# Antibody substitutions against a molybdopterin converting factor

The target is the small subunit of molybdopterin converting factor from Actinomycetes.

Target sequence (residues unprefixed): MELTVRYFAGARAAAGRAEETVPAGRSLDELTDHLATRHGERLAKVLTVASFLVDGVTCHDRQAPLPAGATIDVLPPFAGG

Starting Fv (heavy H: and light L:, each numbered sequentially): VH: QVQLQESGPGLVKPSETLSLTCTVSGFSLSDHYLHWVRQAPGKGLEWLGVILLRGRTFYNTPFTSRLTISVDTSKNQFSLKLSSVTAADTAVYYCARVDDDGFQHWGQGTLVTVSS VL: EIVLTQSPDFQSVTPKEKVTITCRASQSVSDFLHWYQQKPDQSPKLLIKEASELVSGIPSRFSGSGSGTDFTLTINSLEAEDAATYYCQQTYYRPPTFGQGTKLEIK

Modelled complex:
């Protein structure tokens, strides 16, 4: 099962797309490392400070395995900043 | 004005360690990370590995026991060491940078020949 | 790891002809498939990213299409300077992998 990543606000600009899929079986840390390898440093920097929703629920444990087929929302910090 | 340049010895003896440096200008390695890719003469491209901004490394599976990638941000230098080399490690070695997807910036490449 | 198989390995082509190069992935890579051009003694040059997005500064005669496992690079009206080796690359899975290359020569 593939994970779906959706990007919002500055994260969307940094990724150059609104969403993408990533191979299943990853934690948030593994997911963000994979995306950093796939994409450039603009997105990598956003991912270090972003908040994440896993199927709509805030996820603080970056090491926990993600549910199969989950949708991950990438929410950057306040754009006003 | 982004520039990457590989350097190192052109000849390395079998069983020794291959050491390469990629020097960059027009950007800082404190903000950017690079990949190593190689190409054996007359052959295709092979990804070797990457070191990410916080020091985490990922190496292609055949190289996990022999490859070390490191960065010195104070010198703006990105480095590769490959131990226990054989003739199969003869290749042109490139450092490369991803901007958003795909490798948009490449060094000129440096040929390393492994021979007695 | 993902194997990318290009076809053909080699093609001799006439200027102004349409050229098609294919890349087949051993399993789906979504649209994370990129195309590079490499001329002798030069580093690779990114042409197309994410299957179909033309990189800034690349001539519009280059285009890409496909998703999943089957991808195509097209050169509409080949120019002599397009003689090179072309590689596909996937970045969906780590490690990223490259196709074996397609060499184009001018007749």

All structures and binding effects here are computed rather than measured, and may be mistaken.

## 1. H:V98Y/L:D31E

What happens when H:V98Y/L:D31E enlarges side chains in CDR-H3 and CDR-L1? Predicted affinity falls sharply. In the parent, H:V98 rests against H39 and G40, and L:D31 forms a salt bridge with R17. The new design has no reliable pose, and either substitution could be responsible.

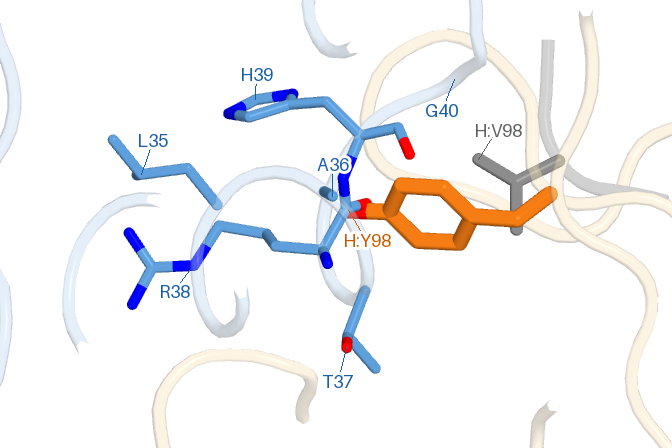
H:V98Y is overlaid on the parent pose near H39 and G40, with the old side chain gray, the new orange and target residues blue. These views use one predicted model apiece and draw its polar contacts as dashes; only those that persist from model to model count as bonds in the text.

## 2. H:H35I

How does a hydrophobic side chain in CDR-H1, H:H35I, fare? It is predicted to bind far more weakly. The histidine only grazes T37, yet the complex can no longer be modelled confidently. So slight a contact does not explain the loss.

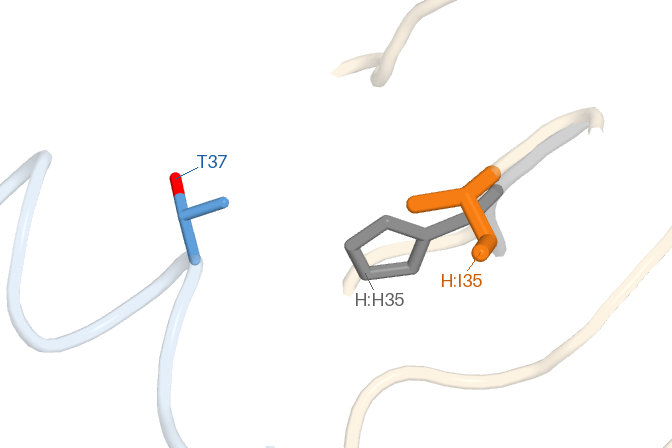
H:H35I is overlaid on the parent pose beside T37.

## 3. L:T91S

Does removing a methyl group in CDR-L3 with L:T91S matter? Predicted binding is essentially unchanged. Both residues hydrogen-bond to R38 through their backbone, which probably makes the methyl dispensable. The parent stays.

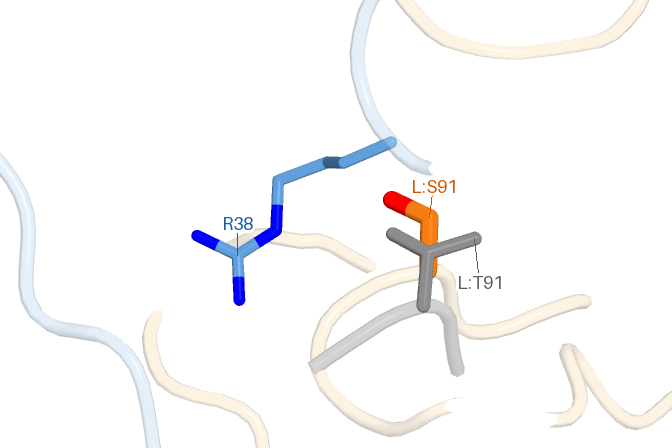
L:T91S is shown beside R38.

## 4. H:H32D

What does an acid in CDR-H1, H:H32D, do? It is expected to reduce affinity greatly. The histidine lies against E41 and hydrogen-bonds to it, whereas the aspartate design finds no convincing placement. Repulsion between the carboxylates is a plausible cause.

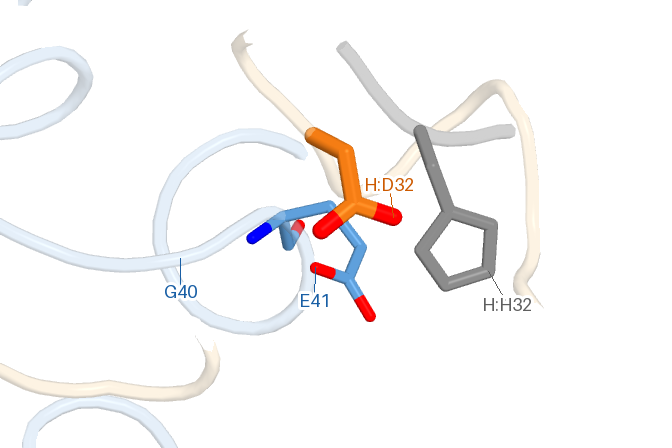
H:H32D is overlaid on the parent pose near G40 and E41.

## 5. H:V50Y

And an aromatic ring in CDR-H2, H:V50Y? This design is predicted to bind much worse. The valine just brushes T37, and with tyrosine the binding pose becomes uncertain. There may be too little room for a ring.

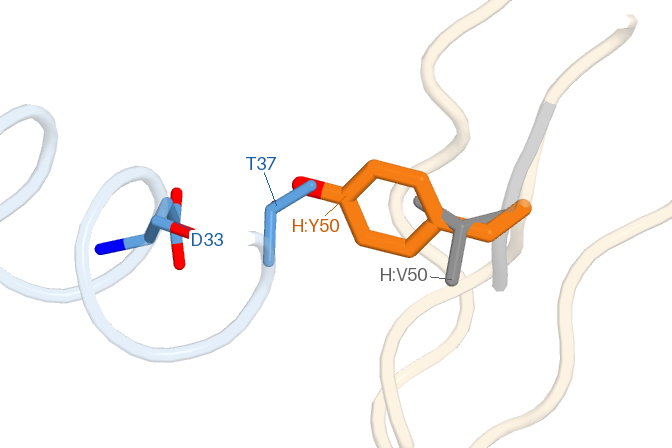
H:V50Y is overlaid on the parent pose near D33 and T37.

## 6. L:T91Q

What comes of a longer polar side chain, L:T91Q? Predicted affinity holds about level, and the parent is retained. Glutamine keeps the backbone bond to R38, leans against that residue and hydrogen-bonds to the T37 backbone. Meanwhile H:V98 and H:D100 lose contacts with H39, perhaps cancelling the gain.

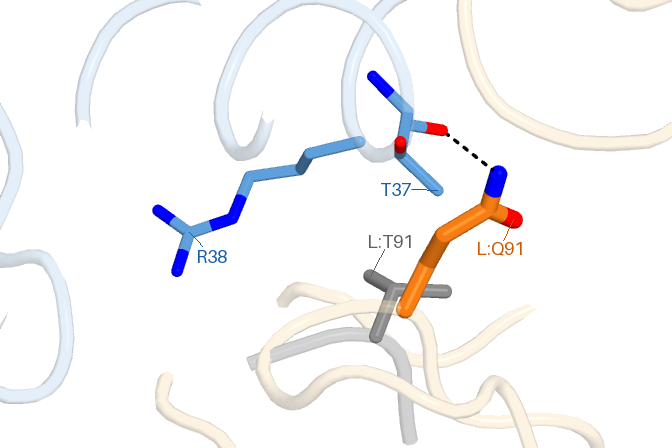
L:T91Q is shown with T37 and R38.

## 7. H:V98Y/L:F32Q

Suppose H:V98Y/L:F32Q adds a ring to CDR-H3 and removes one from CDR-L1? Predicted binding is greatly reduced. The parent's L:F32 lies against R17, E20 and R38, and H:V98 against H39 and G40; the variant yields no trustworthy pose. Both designs containing H:V98Y fare poorly, suggesting crowding, but neither isolates it.

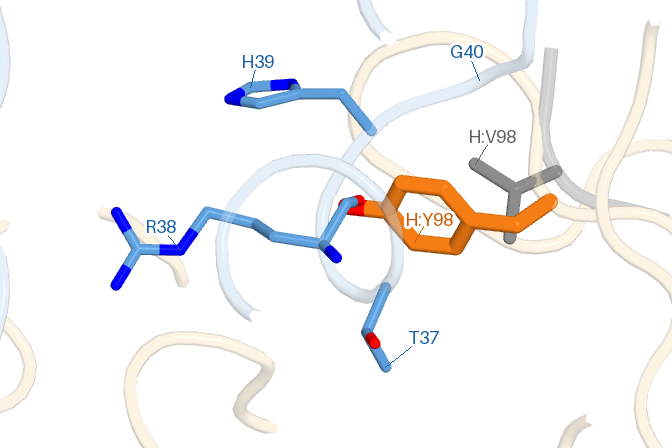
H:V98Y is overlaid on the parent pose near T37, R38, H39 and G40.

## 8. H:F58Y

What is the effect of one added hydroxyl in CDR-H2, H:F58Y? The design is predicted to bind more tightly and becomes the parent. The ring still touches D33 and now hydrogen-bonds to it, plausibly because a hydroxyl donor suits that carboxylate. Elsewhere, E41 gains a salt bridge with H:R97 and a backbone bond with H:V98, while H:D31 loses its salt bridge to K45.

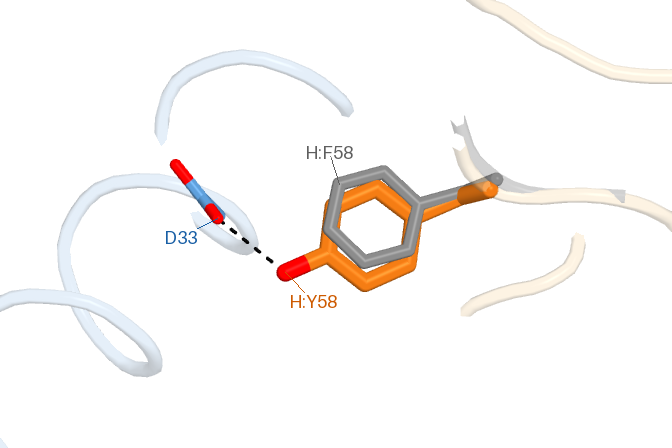
H:F58Y is shown beside D33.

## 9. H:Y33F/L:Y92R

What if H:Y33F/L:Y92R replaces tyrosines in CDR-H1 and CDR-L3? Predicted affinity falls steeply. H:F33 keeps the ring's packing but loses the hydroxyl's bonds to the target backbone. L:R92 forms a salt bridge with E2, but gives up packing against T21, P23 and R38 and brings positive charge near R38. That trade looks costly, although this pair alone cannot assign blame.

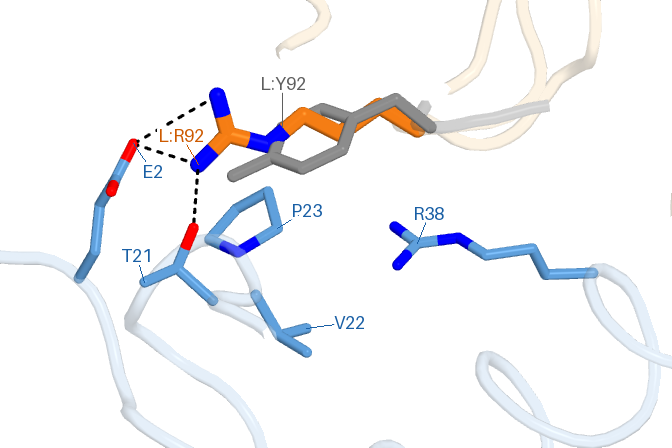
L:Y92R is shown among E2, T21, P23 and R38.

## 10. L:T91A

How does trimming to alanine, L:T91A, compare? It is predicted to bind about as well as the parent, which stays. Both the backbone bond and the packing with R38 survive. With serine and glutamine also tolerated, this position seems to work mainly through its backbone.

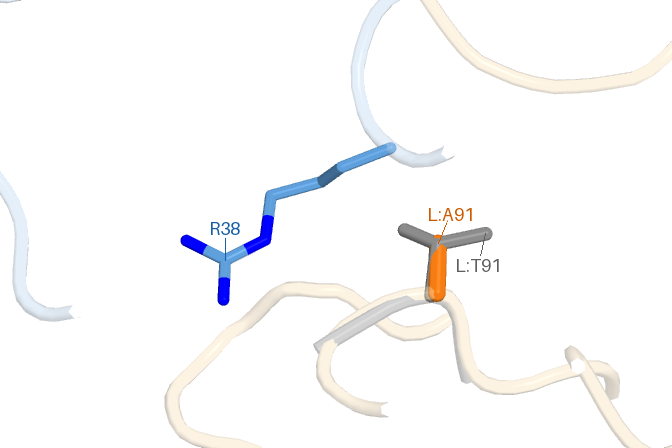
L:T91A is shown beside R38.

## 11. H:H35N

What about a small amide in CDR-H1, H:H35N? Predicted binding is reduced. Asparagine makes no lasting target contact, and packing is lost between H:L52 and A36 and between H:R97 and E41. Since isoleucine also fares badly, the histidine may support the shape of neighbouring loops.

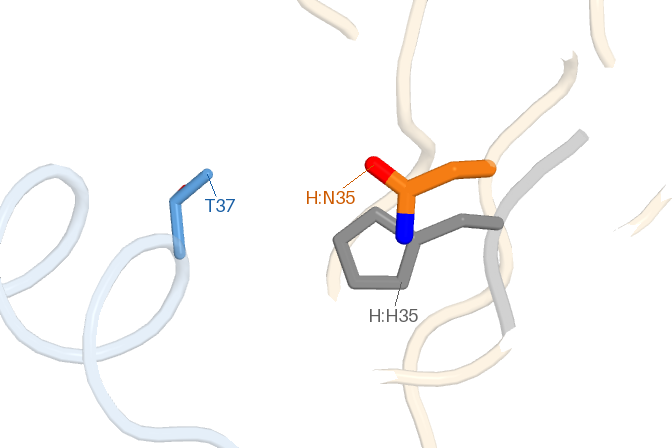
H:H35N is shown near T37.

## 12. L:Y92Q

What follows from exchanging a ring for an amide, L:Y92Q? The design is predicted to bind far worse. Glutamine hydrogen-bonds to T21 and R38 and preserves the backbone bonds to H34 and R38. It loses the bond to E2 and the packing against T21, P23 and R38. As with arginine, polar contacts apparently cannot replace the broad aromatic surface.

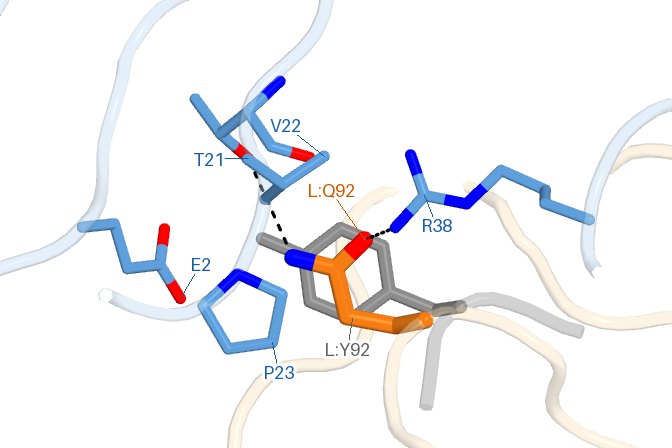
L:Y92Q is shown among E2, T21, P23 and R38.

## 13. H:D99E

Does lengthening an acid in CDR-H3, H:D99E, make a difference? Predicted affinity rises, and the substitution is carried forward. Both residues form backbone-to-backbone bonds with E41 and R42, but only aspartate holds its charge close to E41. The extra methylene probably eases that repulsion.

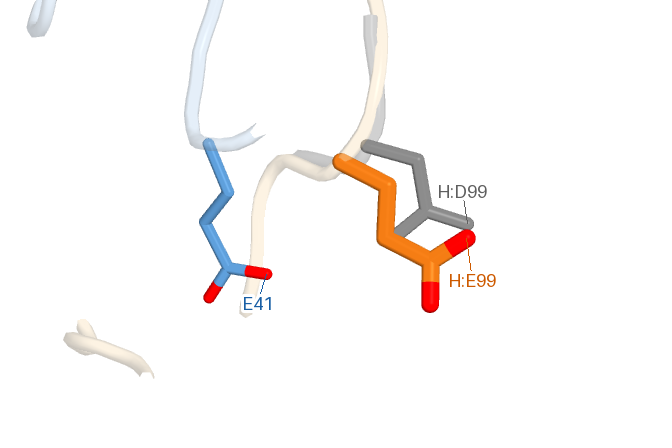
H:D99E is shown beside E41.

## 14. H:Y33I/H:R54S

How do smaller side chains in CDR-H1 and CDR-H2, H:Y33I/H:R54S, perform? Predicted binding is improved, making this the parent. H:I33 keeps its packing and backbone bond with E41 but sheds tyrosine's other contacts, and H:S54 gives up salt bridges to D29 and D33. In return, H:L53 settles against A44 and K45, and H:R56 against D29. The loops may sit better, though the contacts do not fully explain the gain.

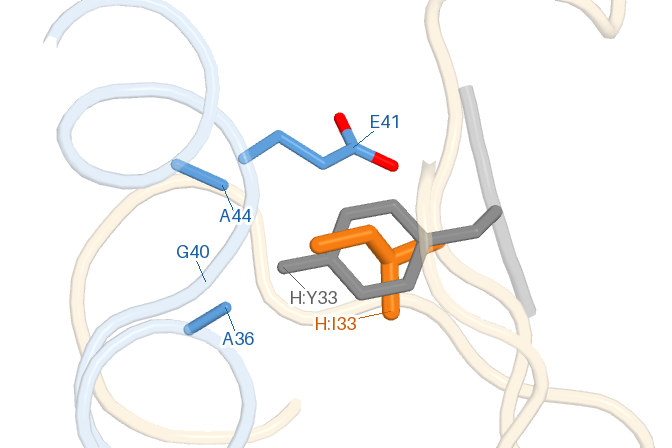
H:Y33I is shown with A36, G40, E41 and A44.

## 15. H:S54R

What happens when H:S54R restores the arginine alone? Predicted affinity barely moves, so serine stays. Arginine now only skims T48 and does not recover its salt bridges. This points to H:Y33I as the source of the preceding gain.

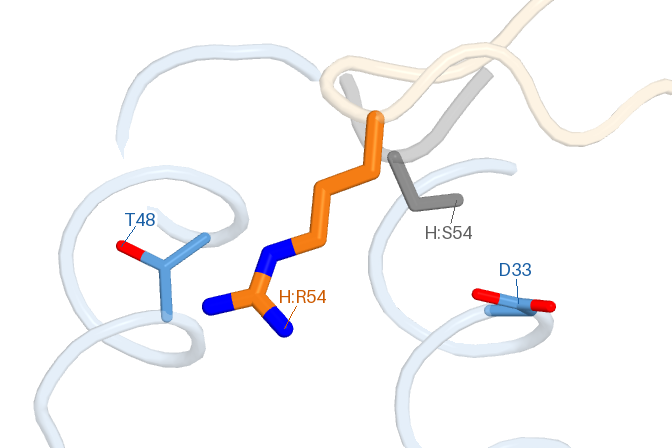
H:S54R is shown with D33 and T48.

## 16. H:I33F

And a ring back in CDR-H1, H:I33F? Predicted binding is about the same, and isoleucine remains. Phenylalanine adds contacts with A36, G40 and A44, while H:L53 loses A44 and K45. Both nonpolar residues suit this site, so tyrosine's hydroxyl may be awkward here despite its hydrogen bonds. L:Y92R thus becomes the likelier cause of the loss in design 9.

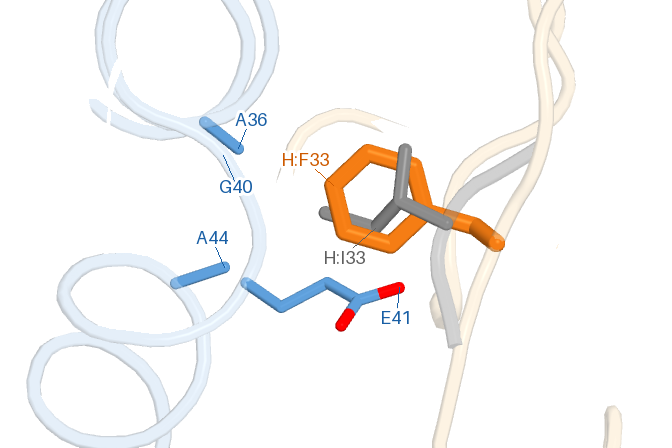
H:I33F is shown with A36, G40, E41 and A44.

## 17. H:L53F/H:Y58F

What do two phenylalanines in CDR-H2, H:L53F/H:Y58F, bring? They are expected to leave affinity roughly unchanged and are not kept. H:F53 touches E41 as well as A44 and K45, while H:F58 loses its hold on D33. A gain may offset a loss, but the effects are not separated.

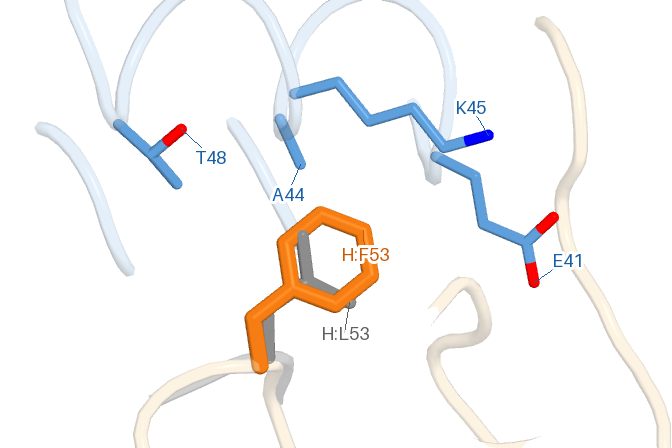
H:L53F is shown with E41, A44, K45 and T48.

## What the predictions favor

Design 14 is the best overall and is predicted to bind far more tightly than the start. It carries H:Y33I/H:R54S/H:F58Y/H:D99E.

Final sequence: VH: QVQLQESGPGLVKPSETLSLTCTVSGFSLSDHILHWVRQAPGKGLEWLGVILLSGRTYYNTPFTSRLTISVDTSKNQFSLKLSSVTAADTAVYYCARVEDDGFQHWGQGTLVTVSS VL: EIVLTQSPDFQSVTPKEKVTITCRASQSVSDFLHWYQQKPDQSPKLLIKEASELVSGIPSRFSGSGSGTDFTLTINSLEAEDAATYYCQQTYYRPPTFGQGTKLEIK

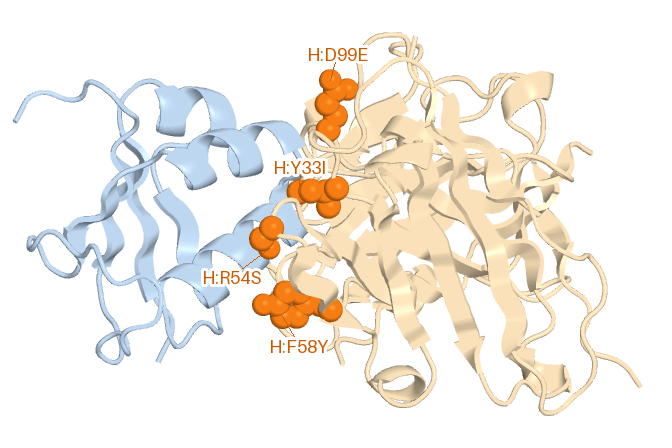
The final complex shows the target in pale blue, the binder in pale orange and the substituted side chains as orange spheres.

So what does this target want from a binder? Around E41, the predictions favor a hydrogen-bonding histidine at H:32, nonpolar isoleucine or phenylalanine at H:33, and glutamate over aspartate at H:99. H:R97 supplies an opposite charge, while the CDR-H3 backbone pairs with the target's.

At D33, they favor a hydroxyl donor, H:Y58, alongside the salt bridge from H:R56. Across T21, P23 and R38, they favor the aromatic L:Y92, with L:F32 packed nearby and the acids L:D31 and L:E50 facing R17.

L:91 tolerates every replacement tried, and H:54 accepts serine or arginine. The predictions argue against placing an acid close to E41, removing the L:Y92 ring, replacing H:H35, or adding bulk at H:50 and, less certainly, H:98.